# Designing a minibinder against a Bacillales DUF6933 protein

The target is a DUF6933 domain-containing protein from Bacillales, possibly just one domain of it. Its binding site spans helices and adjoining loops, mixing hydrophobic, polar and charged side chains.

Target sequence: MFIIGATQKVLKELQIAATDDVKVSKSLNEWHLNLFKIGRYQCLILINDLTLYSVVIPGVKKKDLANIGELLTHHLAENLLAEGIDSVLIEKFLEQGNEIVFTKTHNRSVVGVIIEIVKFIQIQYPTGKDIMGVVPVDLNKFNNGLIYSPTNYGNPNKLMKEHIQVAYSQPI

Starting binder: GLEQELKNIIIGRDLLIKQIDRLKAAVKKYSKSEVTAADVAEQAGTVEYPANVLAGLIAKFKRDLQ

A model of the two together, with the target as the first chain:
Amino acid sequence: MFIIGATQKVLKELQIAATDDVKVSKSLNEWHLNLFKIGRYQCLILINDLTLYSVVIPGVKKKDLANIGELLTHHLAENLLAEGIDSVLIEKFLEQGNEIVFTKTHNRSVVGVIIEIVKFIQIQYPTGKDIMGVVPVDLNKFNNGLIYSPTNYGNPNKLMKEHIQVAYSQPI
Amino acid sequence: GLEQELKNIIIGRDLLIKQIDRLKAAVKKYSKSEVTAADVAEQAGTVEYPANVLAGLIAKFKRDLQ
Repeated sequence: MFIIGATQKVLKELQIAATDDVKVSKSLNEWHLNLFKIGRYQCLILINDLTLYSVVIPGVKKKDLANIGELLTHHLAENLLAEGIDSVLIEKFLEQGNEIVFTKTHNRSVVGVIIEIVKFIQIQYPTGKDIMGVVPVDLNKFNNGLIYSPTNYGNPNKLMKEHIQVAYSQPI
Repeated sequence: GLEQELKNIIIGRDLLIKQIDRLKAAVKKYSKSEVTAADVAEQAGTVEYPANVLAGLIAKFKRDLQ
């Protein structure tokens, strides 16, 4: 089961009620989600609470957000494959995304990393023409090669690969 | 406009400073044997990306001045 933290503003835009009493820990199944705009285009960012692995999806439409579970798992699969993670392990991990629970934001440091990534995207791609010309997998590879937290010196892409391999490749 | 381009340069500078600050923290942890030399080298490599973005923003500003 994926647990996704979002602000009340974002939950309202998604037309999703937050689930109360969700026990949260810093685990591989926990994420935060935000929405932001560049020009007229709505963009989505999903970030992992444990690894800080992030996936930016430019140009999401209302119909895509109505089917957000499929949107997220599709883009996660594409980006994780591009990181060189075994497709069998990706499939096992993404089975947790077949059930998604939304909760209120509960991790200020993760929310701070989202803001930093969004600012970095906005200065590189200030117009809708700029952001819609981006190959999303390439953007996400660059973002996941940066280190955003002084308490974690591993790159998000490296940490994500390591945690998925540890969790799903047993036994060797 | 040029004012927005200058604002973007300032934002890019601030993001680069953050990556440098993280490199400084990594070097401090390395001196305490809390991280490896490979960890510090990897962190140092990540500074190039925001540096290249900032250089590109400055180059665009110079081009738009004509």

Binder positions 8 to 29 lie in helix 1 and positions 39 to 57 in helix 2; residues numbered above 100 belong to the target. All structures and outcomes here are computed, and none has been measured.

## Variant 1

Q: Binder L15 rests against target E116 and F120, and Q19 hydrogen-bonds to the I147 backbone. What does L15->G/Q19->M do?

A: It is expected to hurt greatly, leaving no reliable binding mode. Glycine probably sacrifices packing and helix stability, while methionine cannot replace glutamine's hydrogen bond.

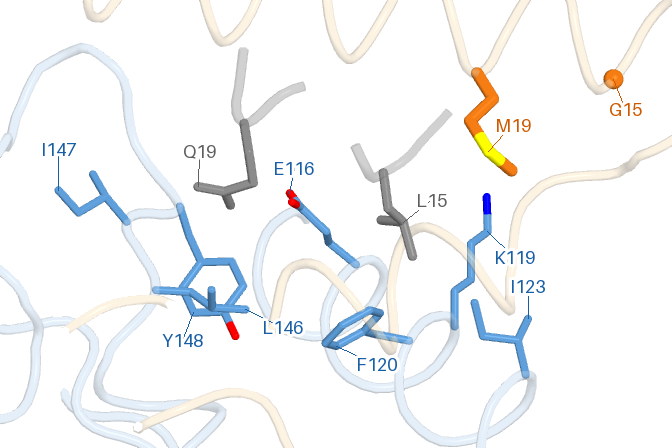
L15->G/Q19->M near target E116, F120 and I147, with old side chains gray, new ones orange and target residues blue. In every panel, a dashed line is a polar contact in that particular model; the text follows the consensus of the predictions, so the two can differ.

## Variant 2

Q: G12 grazes I123, while E42 touches N155 and forms a salt bridge with K158. How does G12->A/E42->D fare?

A: It is predicted to bind worse, and its placement is uncertain. The shorter aspartate may reach K158 poorly, though alanine could also contribute.

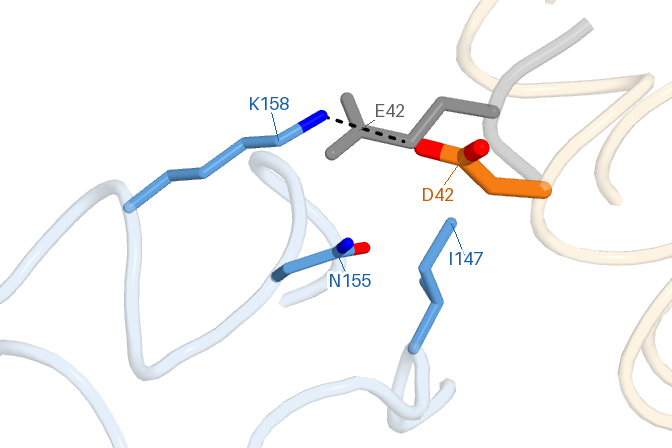
E42->D beside target I147, N155 and K158.

## Variant 3

Q: K18 brushes E116, while Y49 lies against F120, F142 and L146 and hydrogen-bonds to Q124. What follows from K18->P/Y49->I?

A: The pair is predicted to be strongly deleterious, with no convincing complex. Proline likely disrupts helix 1, and isoleucine lacks tyrosine's reach and hydroxyl.

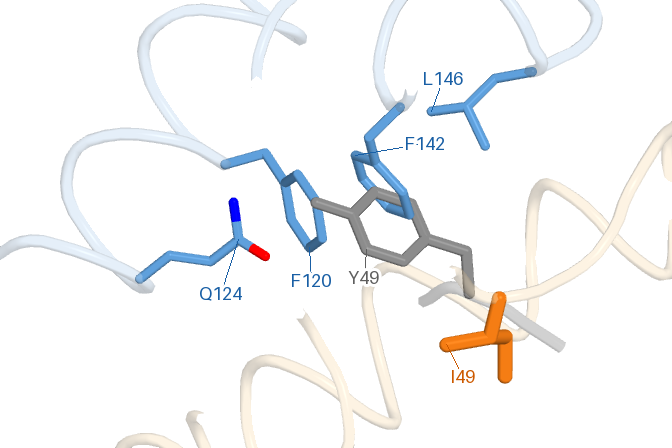
Y49->I among target F120, Q124, F142 and L146.

## Variant 4

Q: A25 touches the target's loop residue Y153, and A26 has no lasting contact. What about A25->K/A26->W?

A: This is expected to help greatly and becomes the parent sequence. Both new side chains meet Y153, plausibly covering its ring better than alanines can. Elsewhere, I11 reaches K119, K18 pairs with E116, and L23 meets I147.

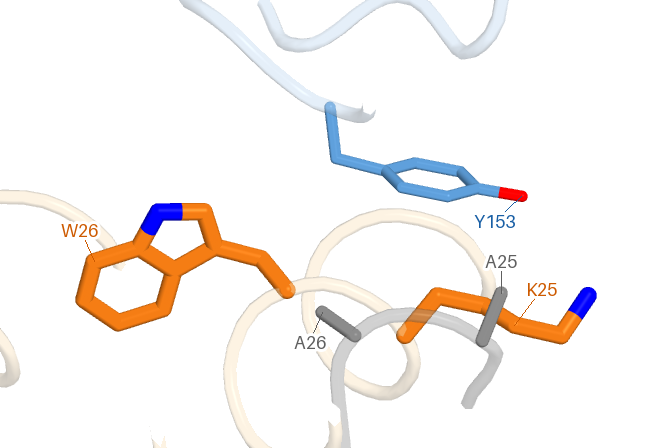
A25->K/A26->W beside target Y153.

## Variant 5

Q: In helix 2, T46 touches G145, and P50 contacts F120 and L146. How does T46->N/P50->Y compare?

A: It is predicted to bind better, and both mutations are kept. N46 meets L146, and Y50 lies against F120 and F142, although Q19 loses its backbone hydrogen bond. Tyrosine may suit this aromatic patch, and removing proline may steady the helix, but neither mutation is tested alone.

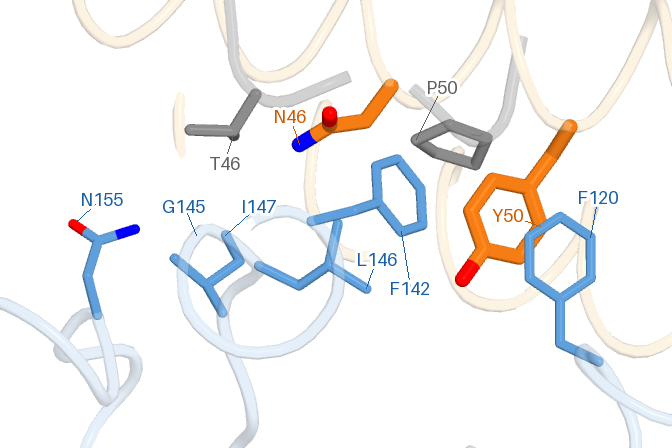
T46->N/P50->Y near target F120, F142, G145 and L146.

## Variant 6

Q: K29 only skims N152, and L57 leans on I123. What is the effect of K29->R/L57->F?

A: The change is computed to be unfavorable. R29 hydrogen-bonds to the side chain and backbone of N152, and F57 still meets I123, so the contacts do not explain the decline.

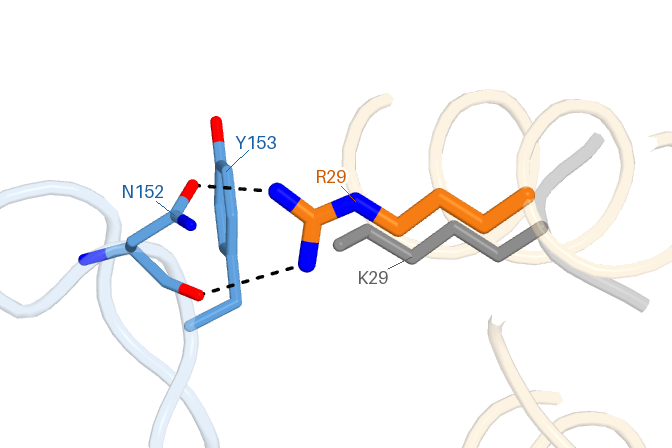
K29->R beside target N152 and Y153.

## Variant 7

Q: K18 sits against E116, and L57 against I123. What happens with K18->E/L57->E?

A: Predicted binding is far worse, with no dependable placement. E18 probably repels E116, while E57 brings charge to a hydrophobic contact.

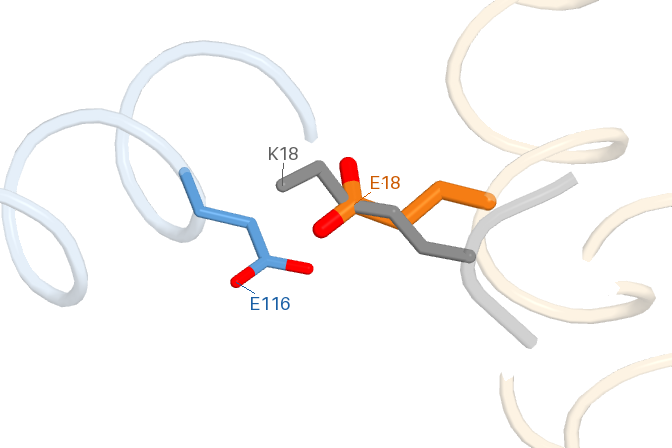
K18->E beside target E116.

## Variant 8

Q: K29 lightly touches N152, and Y50 rests on F120 and F142. How does K29->E/Y50->E do?

A: It is computed to be highly unfavorable. The binder sits differently, with E50 hydrogen-bonding to H163 and E29 lacking a stable partner. A carboxylate is probably poorly tolerated between the phenylalanines.

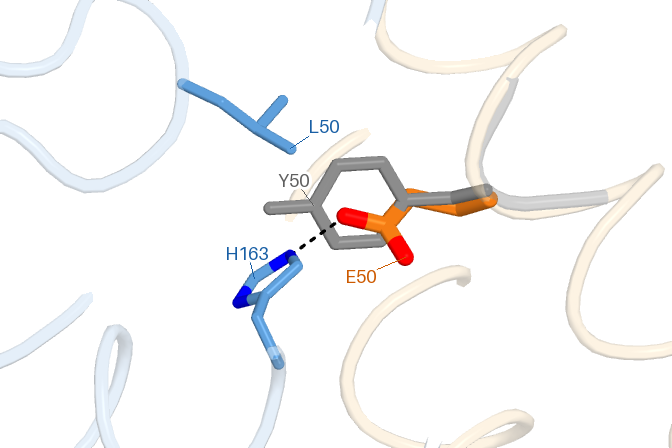
Binder Y50->E with target L50 and H163.

## Variant 9

Q: W26 contacts I147 and Y153, and N46 contacts L146. What comes of W26->L/N46->W?

A: It is expected to hurt. L26 keeps only I147, while W46 meets F142 and L146. Y49 loses its hydrogen bond to Q124 and V53 leaves F120, suggesting that the bulky W46 displaces helix 2.

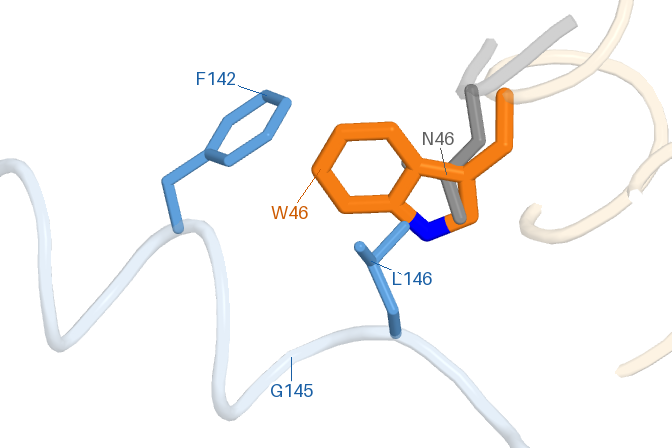
N46->W near target F142, G145 and L146.

## Variant 10

Q: Q19 now just grazes E116, and W26 spans I147 and Y153. What does Q19->R/W26->L do?

A: The pair is predicted to be beneficial and enters the parent sequence. R19 forms a salt bridge with E116, lies along L146 and Y148, and hydrogen-bonds to Y148 and the I147 backbone. L26 retains I147. Arginine's ability to link the target's helix and loop plausibly outweighs the lost tryptophan contact.

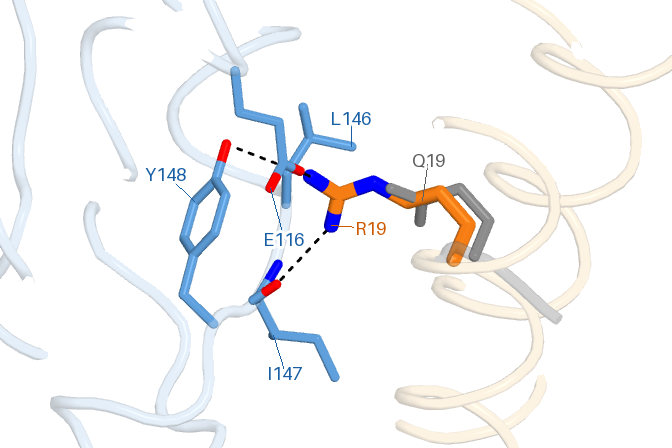
Q19->R among target E116, L146, I147 and Y148.

## Variant 11

Q: R19 links E116 to the loop from L146 to Y148, and L57 touches I123. How does R19->Y/L57->F fare?

A: It is predicted to bind much worse. Y19 hydrogen-bonds to E116 and touches L146, but the salt bridge and loop hydrogen bonds at this position disappear, a likely cost. F57 keeps I123, yet may share the blame, as it also appears in variant 6.

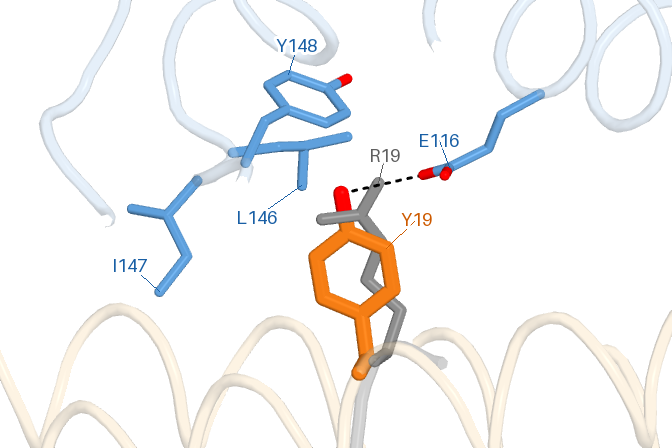
R19->Y among target E116, L146, I147 and Y148.

## Variant 12

Q: K29 now hydrogen-bonds to N152 and rests on Y153, while E42 skims G145, N155 and K158. What about K29->M/E42->R?

A: This is predicted to be neutral and is not kept. M29 holds only Y153, and R42 approaches the like-charged K158. New hydrogen bonds, from R22 to the I147 backbone and Q43 to N155, may compensate.

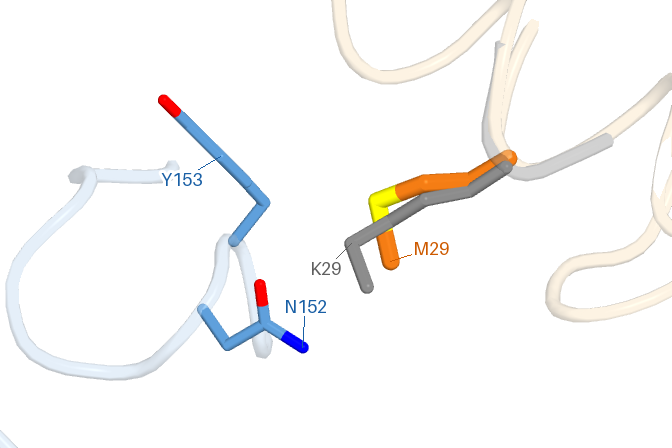
K29->M beside target N152 and Y153.

## Variant 13

Q: R22 forms a salt bridge with E116 and contacts I147, Y148 and Y153, while E42 makes only glancing contacts. What follows from R22->Q/E42->R?

A: The result is computed to be unfavorable. Q22 keeps I147 and Y153 but loses E116 and Y148, and R19 also leaves Y148. R42 again nears K158. Since variant 12 tolerates that, losing R22 is the likelier cause.

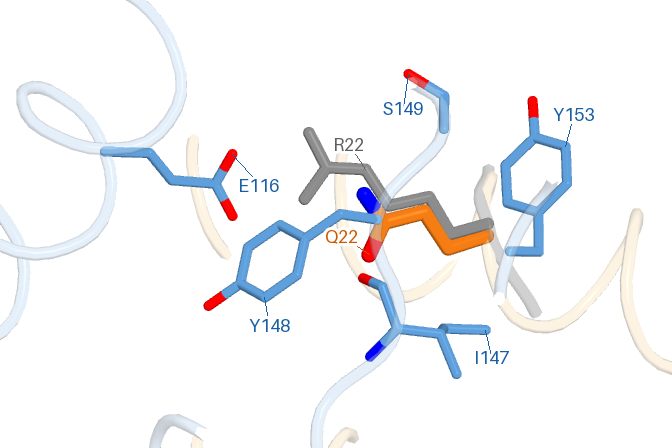
R22->Q near target E116, I147, Y148 and Y153.

## Variant 14

Q: G12 brushes I123, and L15 nestles among E116, K119 and F120. How does G12->I/L15->I compare?

A: It is predicted to be deleterious. I12 reaches F120 and I123, but I15 retains only E116. Isoleucine branches close to the backbone and may fit position 15 less well than leucine.

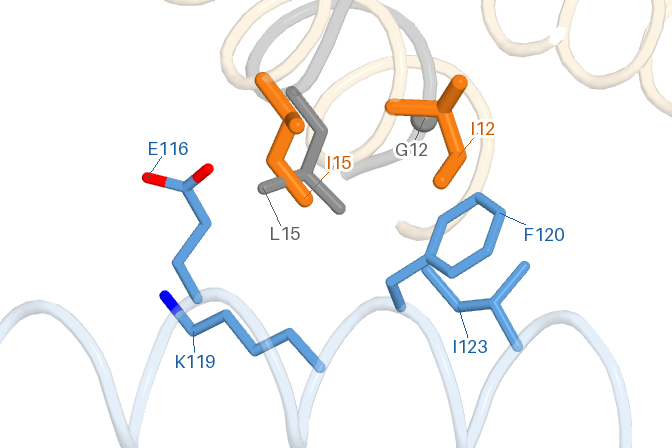
G12->I/L15->I near target E116, K119, F120 and I123.

## Variant 15

Q: K18 scarcely reaches E116, and D21 has no regular target partner. What happens with K18->R/D21->R?

A: Predicted binding is about the same, so the parent sequence stays. R18 forms a salt bridge with E116, and R21 remains unengaged. R19 loses its hydrogen bond to Y148, perhaps offsetting any gain.

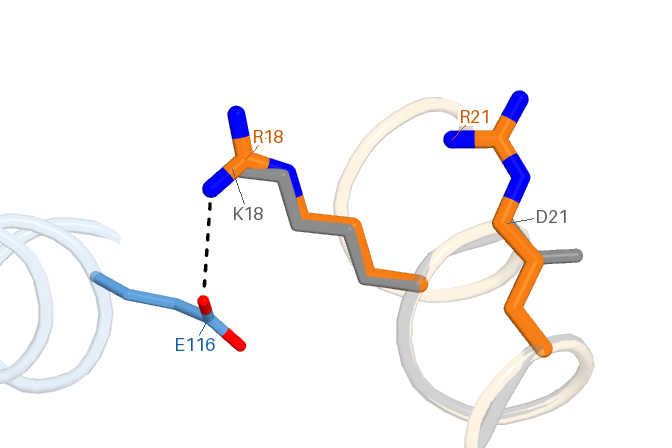
K18->R/D21->R with target E116.

## Variant 16

Q: K18 grazes E116, while K29 hydrogen-bonds to N152 and touches Y153. What is the effect of K18->N/K29->Q?

A: It is expected to make little difference and is not adopted. N18 remains marginal, and Q29 hydrogen-bonds to the side chain and backbone of N152, apparently an adequate substitute for lysine.

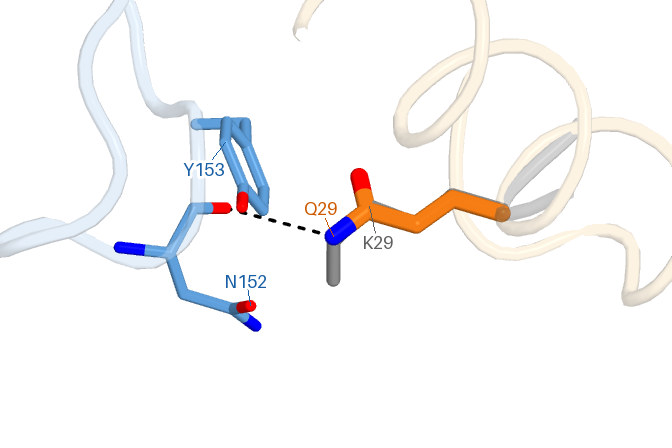
K29->Q beside target N152 and Y153.

## The best design and what the target wants

Variant 10 is the best overall, with a confidently modelled interface and far better predicted binding than the start. It carries Q19->R/A25->K/A26->L/T46->N/P50->Y.

Final binder: GLEQELKNIIIGRDLLIKRIDRLKKLVKKYSKSEVTAADVAEQAGNVEYYANVLAGLIAKFKRDLQ

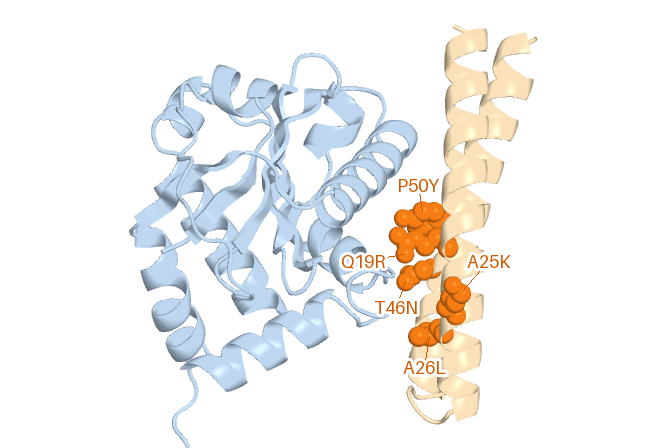
The final complex, with the target pale blue, the binder pale orange and side chains changed from the start as orange spheres.

On helix 1, the predictions favor arginines at 19 and 22, which pair with target E116 and lie along the I147 and Y148 loop. They also favor leucine at 15 against F120, and side chains larger than alanine at 25 and 26, toward Y153 and I147. On helix 2, they favor tyrosines at 49 and 50 over F120 and F142, a compact asparagine at 46, and leucine at 57 against I123. Positions 18, 21, 29 and 42 tolerate some substitutions.

The predictions disfavor variants that put glycine or proline into the middle of helix 1, acids against hydrophobic patches or beside E116, or bulky aromatics at 19, 46 or 57. Because every mutation comes paired with another, these preferences for individual positions remain inferences.